# Interface mutations in a minibinder against mitochondrial acyl carrier protein

The target was the carrier domain of mouse mitochondrial acyl carrier protein.

Target sequence: DGIKDRVLYVLKLYDKIDPEKLSVNSHFMKDLGLDSLDQVEIIMAMEDEFGFEIPDIDAEKLMCPQEIVDYIADKK

Starting binder: SREEARRMAEEVLSPIEGYGPLKQRALREKFEEVLRTGSLEAIRELERFLRKMFPGLEEMIDEYLYWARRIQ

The two are predicted to dock like this:
Amino acid sequence: DGIKDRVLYVLKLYDKIDPEKLSVNSHFMKDLGLDSLDQVEIIMAMEDEFGFEIPDIDAEKLMCPQEIVDYIADKK
Amino acid sequence: SREEARRMAEEVLSPIEGYGPLKQRALREKFEEVLRTGSLEAIRELERFLRKMFPGLEEMIDEYLYWARRIQ
């Protein structure tokens, strides 16, 4: 639908992510070297892009772009 | 003690709506870094993220940082 493209676009704007390492299955911590504060910032950026809030209980489970894509698609 | 200071810092933020498990884990990890290093850079990074995560809650942020600095 375009959700994946929008998620990847947001992630490419995050200055700590190397675009060459970024794929839909790149684990934020293990593959991209990010910490939990980076995860918070990424989730906040996704909320801004898609216009709805992602509760922390749900957000803590979203460890790669594909998981964010699936979450957003399930919400509508 | 250091564990007591960590518990007090986490308790300061506990009433904040939206302070859920992700933000709690993120701040706990950074606070543990402060405990292990004693680094002013780690404290400054913690302050930056707190201000970004909780805009407008400066008194609570200042109280949280009080406990982080007490460990120094």
């Amino acid at each position: 639908d375009g959700i994946k493209d929008r998620v990847l676009y947001v992630l490419k704007l995050y200055d700590k992510i190397d675009p060459e390492k970024l794929s839909v299955n790149s684990h934020f911590m293990k593959d991209l070297g990010l910490d939990s504060l980076d995860q918070v910032e990424i989730i906040m950026a996704m909320e801004d892009e898609f216009g709805f809030e992602i509760p922390d209980i749900d957000a803590e489970k979203l460890m790669c772009p594909q998981e964010i894509v699936d979450y957003i698609a399930d919400k509508k | 003690s250091r564990e007591e200071a960590r518990r007090m810092a986490e308790e300061v933020l506990s009433p904040i709506e939206g302070y859920g498990p992700l933000k709690q884990r993120a701040l706990r990890e950074k606070f543990e870094e402060v405990l292990r290093t004693g680094s002013l850079e780690a404290i400054r990074e913690l302050e930056r993220f707190l201000r970004k995560m909780f805009p407008g809650l400066e008194e609570m942020i200042d109280e949280y940082l009080y406990w982080a600095r007490r460990i120094q």

All structures and binding outcomes here are predictions, with no experimental measurements behind them.

## The contact face of binder helix 2

The first mutant combined L22Y, A26N and M53I. Binder L22 had rested against target Q39, V40, A59 and E60, A26 against target S36 and L37, and M53 against target V40. The mutant underperformed the starting design in silico. No reliable binding mode emerged, perhaps because polar groups had entered largely nonpolar contacts.

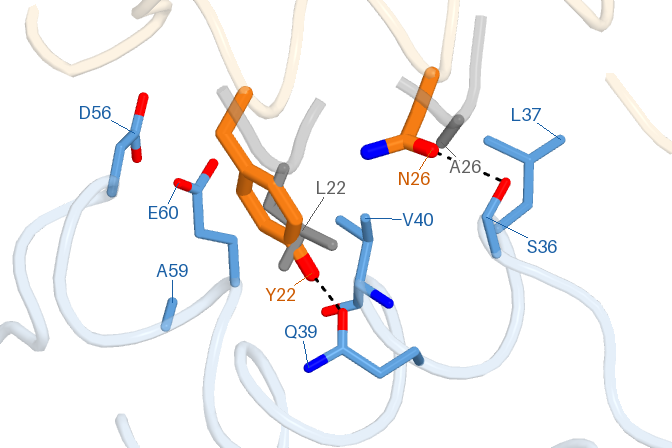
L22Y and A26N near target S36, L37, Q39 and V40, with old side chains gray, new ones orange and target residues blue. Here and below, any dashes link polar atoms that lie close in one sampled model; only those that persist from model to model count as bonds in the text.

K23I, A26Q and R48N altered the small residue beside target L37 and two salt-bridge partners, binder K23 (with target D56) and R48 (with target E41). The calculation had no preference, so the starting design remained the incumbent. The binder adopted a different pose, with I23 against target Y9 and L13, suggesting that the replaced residues had helped specify the original site.

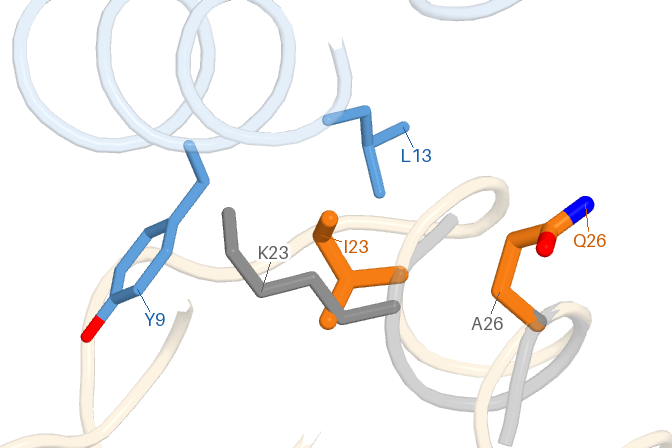
K23I and A26Q near target Y9 and L13, with the old binder overlaid on the new pose.

Next came P21H, A26L and K52H. Binder P21 had touched target D56, I57 and E60, A26 had faced target L37, and K52 had paired with target E41. The set was predicted to destabilize the complex. Its placement was uncertain; crowding and a lost charge pair were plausible causes.

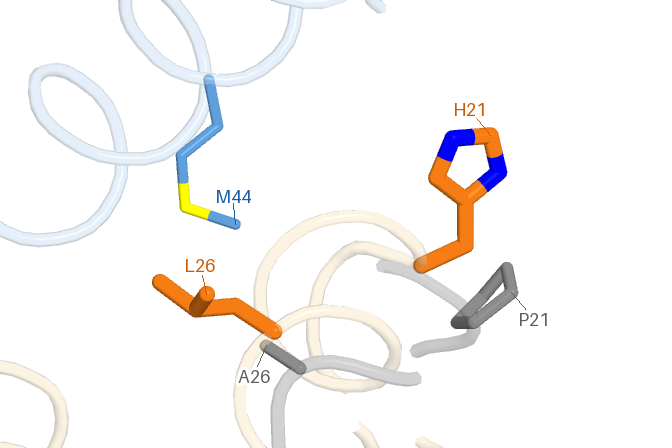
A26L and P21H with target M44, the old binder overlaid on the new pose.

P21R, L27A and E29R replaced that same proline, a leucine grazing target L37 and a glutamate hydrogen-bonded to target S36. By the model, this mutant was less likely to bind. It had no dependable pose, leaving the cause unresolved, although added positive charge evidently did not suffice on this acidic target.

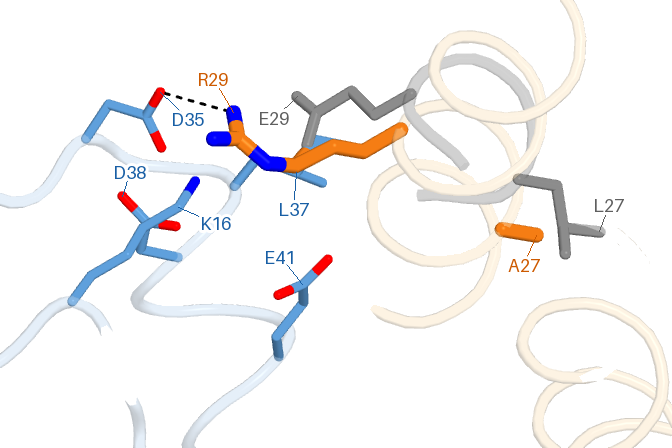
E29R and L27A near target D35, L37 and D38, with the old binder overlaid on the new pose.

K23R, L27I and E29L changed binder residues that had met target D56, L37 and S36, respectively. The calculation disfavored the combination and could not place it with confidence. Leucine could not supply the glutamate's hydrogen bond, but the two conservative mutations may also have mattered.

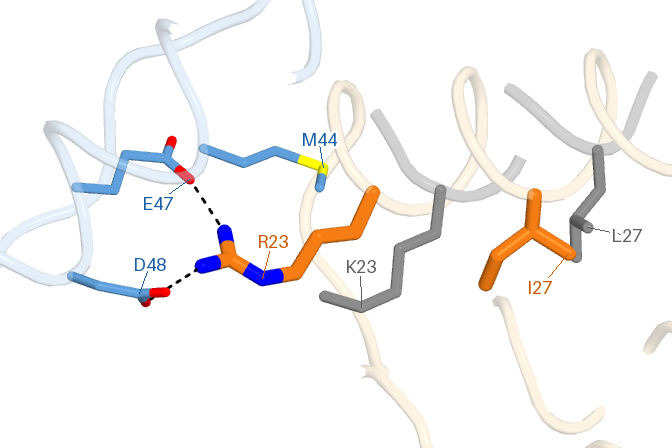
K23R and L27I near target M44, E47 and D48, with the old binder overlaid on the new pose.

## The surface around target V40 and M44

L22F accompanied G56M and Y64F. Of the original residues, only L22 had steadily touched the target, at Q39, V40, D56, A59 and E60. The mutations were predicted to stabilize the complex, and this mutant became the incumbent. Binder F22 kept those neighbors and added packing against target D56, while binder M53 reached target M44 and salt bridges formed to target K16 and D15. The ring may have filled the site better, though its effect was not isolated.

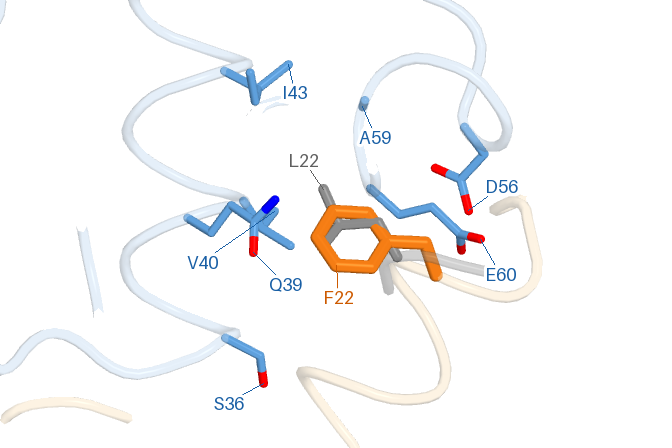
L22F among target Q39, V40, D56, A59 and E60.

K23M, L40R and M53H were made on that background. Binder K23 had touched target V40, M44 and D56, M53 had touched target M44, and L40 had no lasting partner. This mutant outperformed the incumbent in silico and replaced it. M23 gave up the bonds to target D56 but kept the nonpolar contacts, and H53 hydrogen-bonded to target E41 while still lying against M44. Both side chains plausibly suited a hydrophobic patch with an acidic edge.

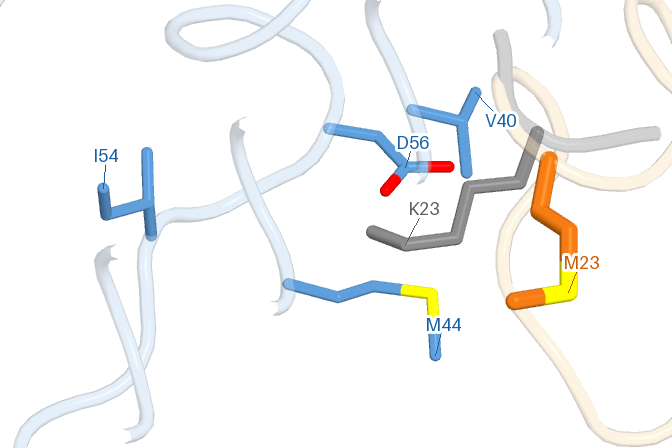
K23M near target V40, M44, I54 and D56.

Binder mutations E41R, L65M and Y66F involved positions with no persistent target contact. They were predicted to be harmless but brought no gain and were not kept. Binder R41 and K30 both lay near target K16, where like charges offered no obvious benefit.

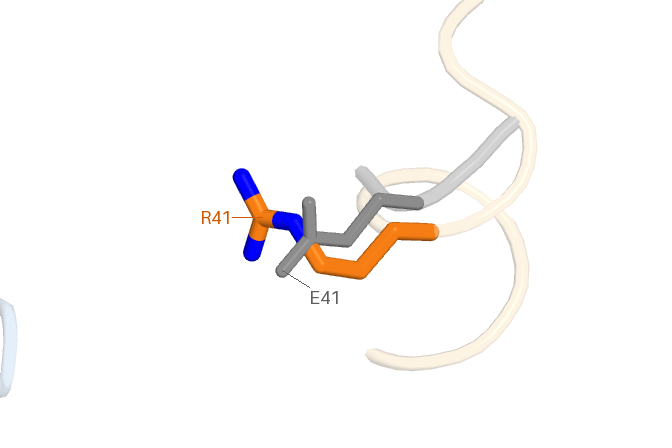
Binder mutation E41R, with no target residue close enough to draw.

F22L, E45D and M56H changed the ring beside target V40, the glutamate paired with target K16, and a noncontacting loop residue. Predicted binding was about the same, and the incumbent stayed. Binder L22 kept most of the ring's contacts and D45 kept the salt bridge, which probably explained the tolerance.

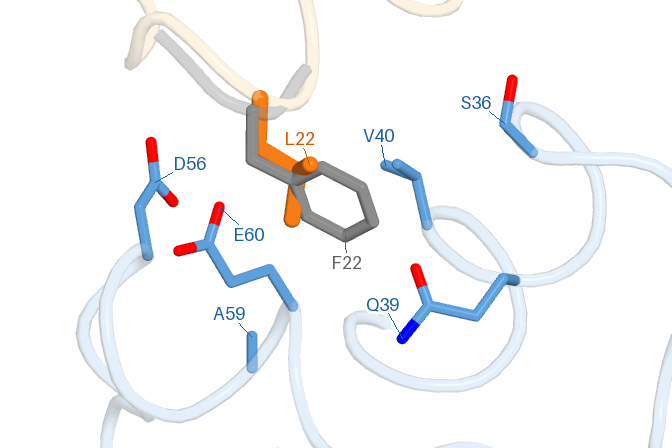
F22L among target Q39, V40, D56, A59 and E60.

M23W, K30N and H53Y followed. Binder M23 had covered target V40 and M44, K30 had formed a salt bridge with target D35, and H53 had bonded to target E41. The calculation strongly disfavored this mutant. W23 and Y53 preserved their predecessors' contacts, but the salt bridges to target D35 and K16 disappeared, as did some packing at D56 and A59. Lost charge pairing or the bulk of tryptophan may have been responsible.

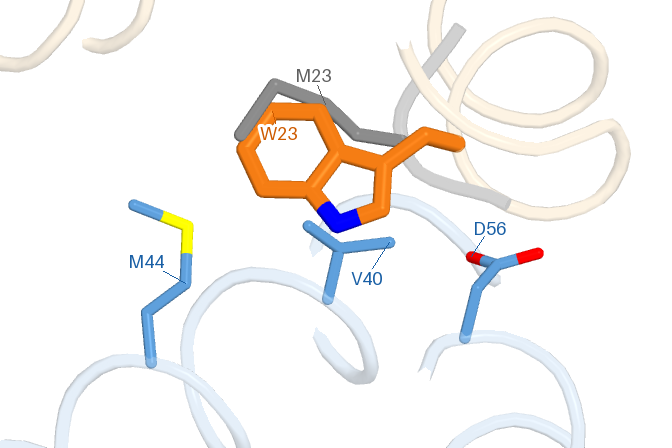
M23W near target V40, M44 and D56.

## The acidic rim at target E41, D56 and E60

G20N, R25N and K52Q replaced a loop glycine that skimmed target D56 and basic residues paired with target E60 and E41. The model judged the mutant far less likely to bind. No credible pose remained, possibly because two salt bridges were removed together or because the loop needed glycine's flexibility.

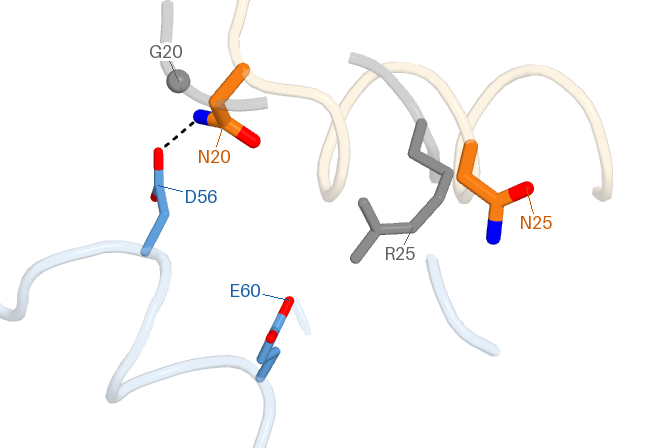
G20N and R25N near target D56 and E60.

R25N and H53Y were then combined with I71L, altering the partners of target E60 and E41 and a residue outside the interface. The mutant performed on a par with the incumbent in silico and was not adopted. N25 lost the salt bridge, Y53 kept histidine's hydrogen bond and packing, and binder F22 gained contact with target I43. Neither R25N nor H53Y therefore seemed sufficient to explain the earlier large setbacks.

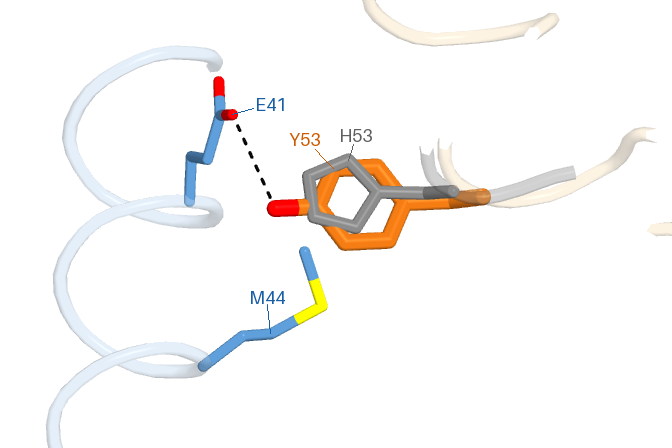
H53Y beside target E41 and M44.

F22W, H53Y and F64H changed the ring against target V40 and A59, the histidine at target E41, and a phenylalanine with no steady target partner. Together they were predicted to be very harmful. The pose became unreliable. Since Y53 had been tolerated, likelier causes were an oversized W22 or disturbance of the binder's own packing by H64.

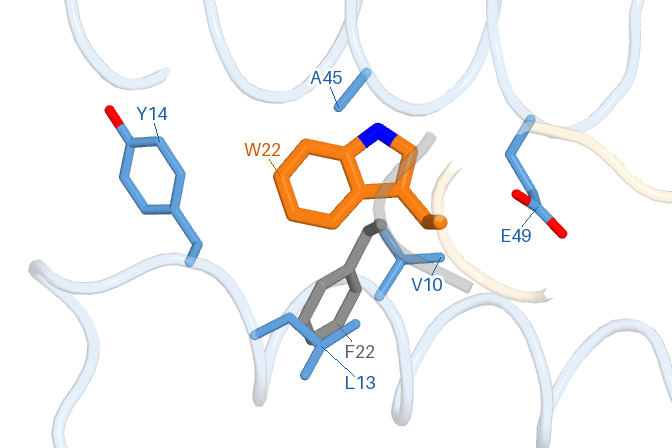
F22W near target V10, L13 and Y14, with the old binder overlaid on the new pose.

F22R, L27V and E29T replaced the same ring, a leucine resting on target L37 and the hydrogen-bond partner of target S36. The calculation favored this mutant, making it the incumbent. Binder R22 retained packing against target V40, A59 and E60, and added a hydrogen bond to Q39 and a salt bridge to D56. V27 only brushed target L37, and T29 made no steady contact. Arginine's long stem and charged tip appeared to suit this mixed site, but the credit could not be apportioned.

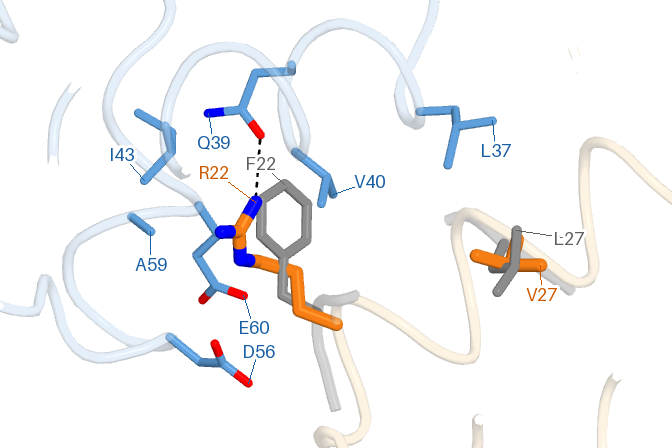
F22R and L27V near target L37, Q39, V40 and D56.

R22L, V27L and H53F changed the arginine bonded to target Q39 and D56, the valine near target L37 and the histidine bonded to target E41. They were predicted to destabilize the complex severely. All three new side chains lay against the target, but the old side-chain polar bonds were gone, suggesting that nonpolar contact could not make up for them.

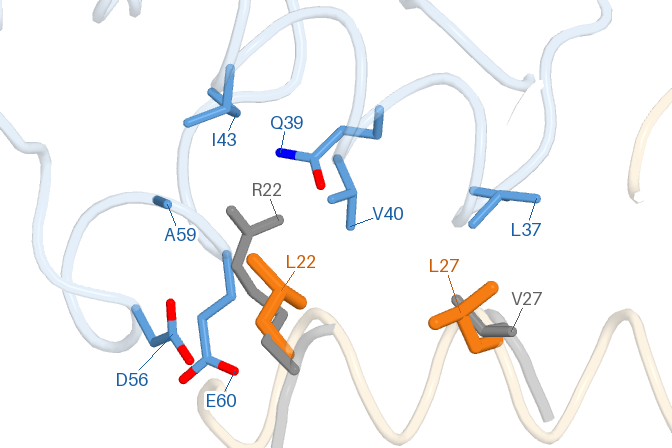
R22L and V27L near target L37, Q39, V40 and D56.

G18P, R22F and T29E altered that arginine again, along with two residues lacking stable contacts. The model found binding about equally likely, and the incumbent was retained. Binder F22 resumed most of its packing, E29 bonded to target S36, and V27 settled against target L37. These contacts may have offset the lost salt bridge, so arginine did not appear essential.

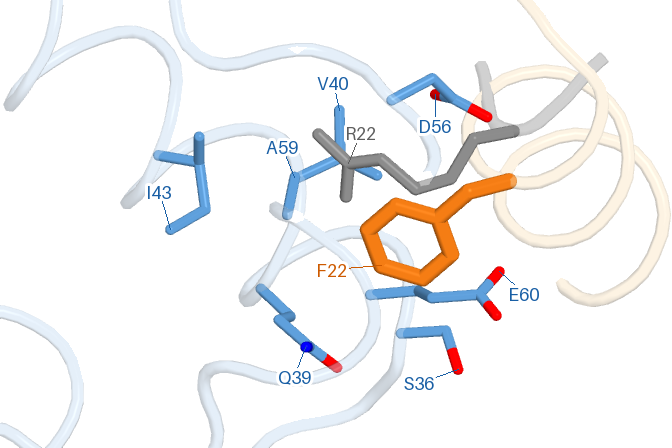
R22F among target Q39, V40, D56, A59 and E60.

P21R, A26I and R48E replaced a proline at the edge of target D56, the alanine against target S36 and L37, and an arginine paired with target E41. This mutant underperformed by a wide margin in silico. No trustworthy pose was found; I26 may have crowded the interface, and E48 may have repelled target E41.

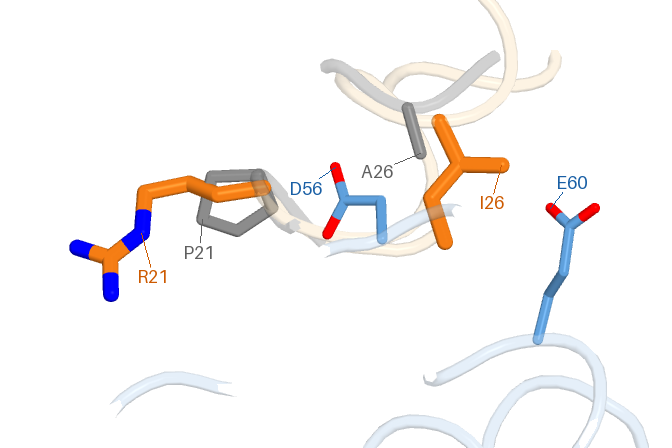
A26I and P21R near target D56 and E60, with the old binder overlaid on the new pose.

Among binder mutations I43V, H53M and I71V, only H53M affected a contact residue, the histidine against target E41 and M44. The set was predicted to be highly harmful. The binder could not be reliably placed. Loss of the hydrogen bond was one plausible cause, although early incumbents had managed with M53, and the smaller valines might have loosened the fold.

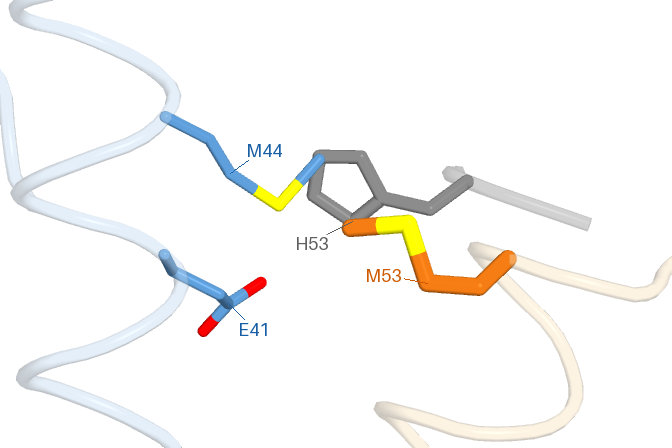
H53M beside target E41 and M44.

## The whole interface

The best design was the incumbent established by F22R, L27V and E29T. Relative to the start, it carried L22R, K23M, L27V, E29T, L40R, M53H, G56M and Y64F. It far outperformed the starting design in silico, although confidence in its predicted interface was only moderate.

Final binder: SREEARRMAEEVLSPIEGYGPRMQRAVRTKFEEVLRTGSREAIRELERFLRKHFPMLEEMIDEFLYWARRIQ

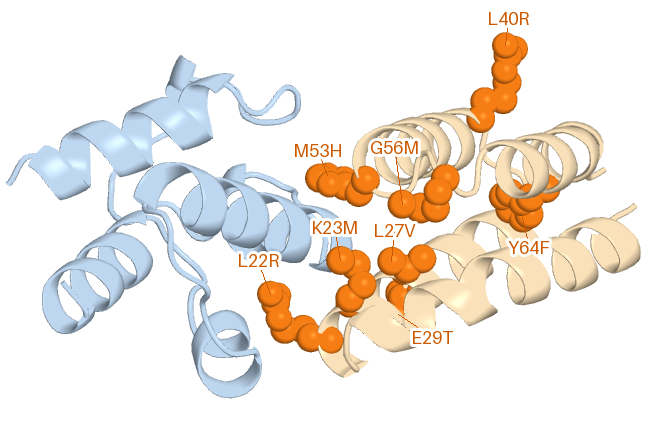
The final complex, with the target pale blue, the binder pale orange and side chains that differ from the start as orange spheres.

The predictions favored a binder that covered target L37, V40 and M44 and offered polar partners to the surrounding acids. Binder position 22 suited arginine or phenylalanine, with leucine tolerated in one background. Methionine at 23, a small alanine at 26 and the unvaried F49 supplied central packing. Position 53 suited histidine or tyrosine, which both touched target M44 and hydrogen-bonded to target E41.

Around this center, binder R48 and K52 paired with target E41, binder K30 with target D35, and an acid at binder position 45 with target K16. The bridge from binder R25 to target E60 appeared dispensable.

The predictions argued against larger residues at binder position 26, tryptophan at 22 or 23, purely nonpolar replacements for H53, and loss of positive charge at 30, 48 or 52. Because every mutant combined several mutations, these preferences remained inferences.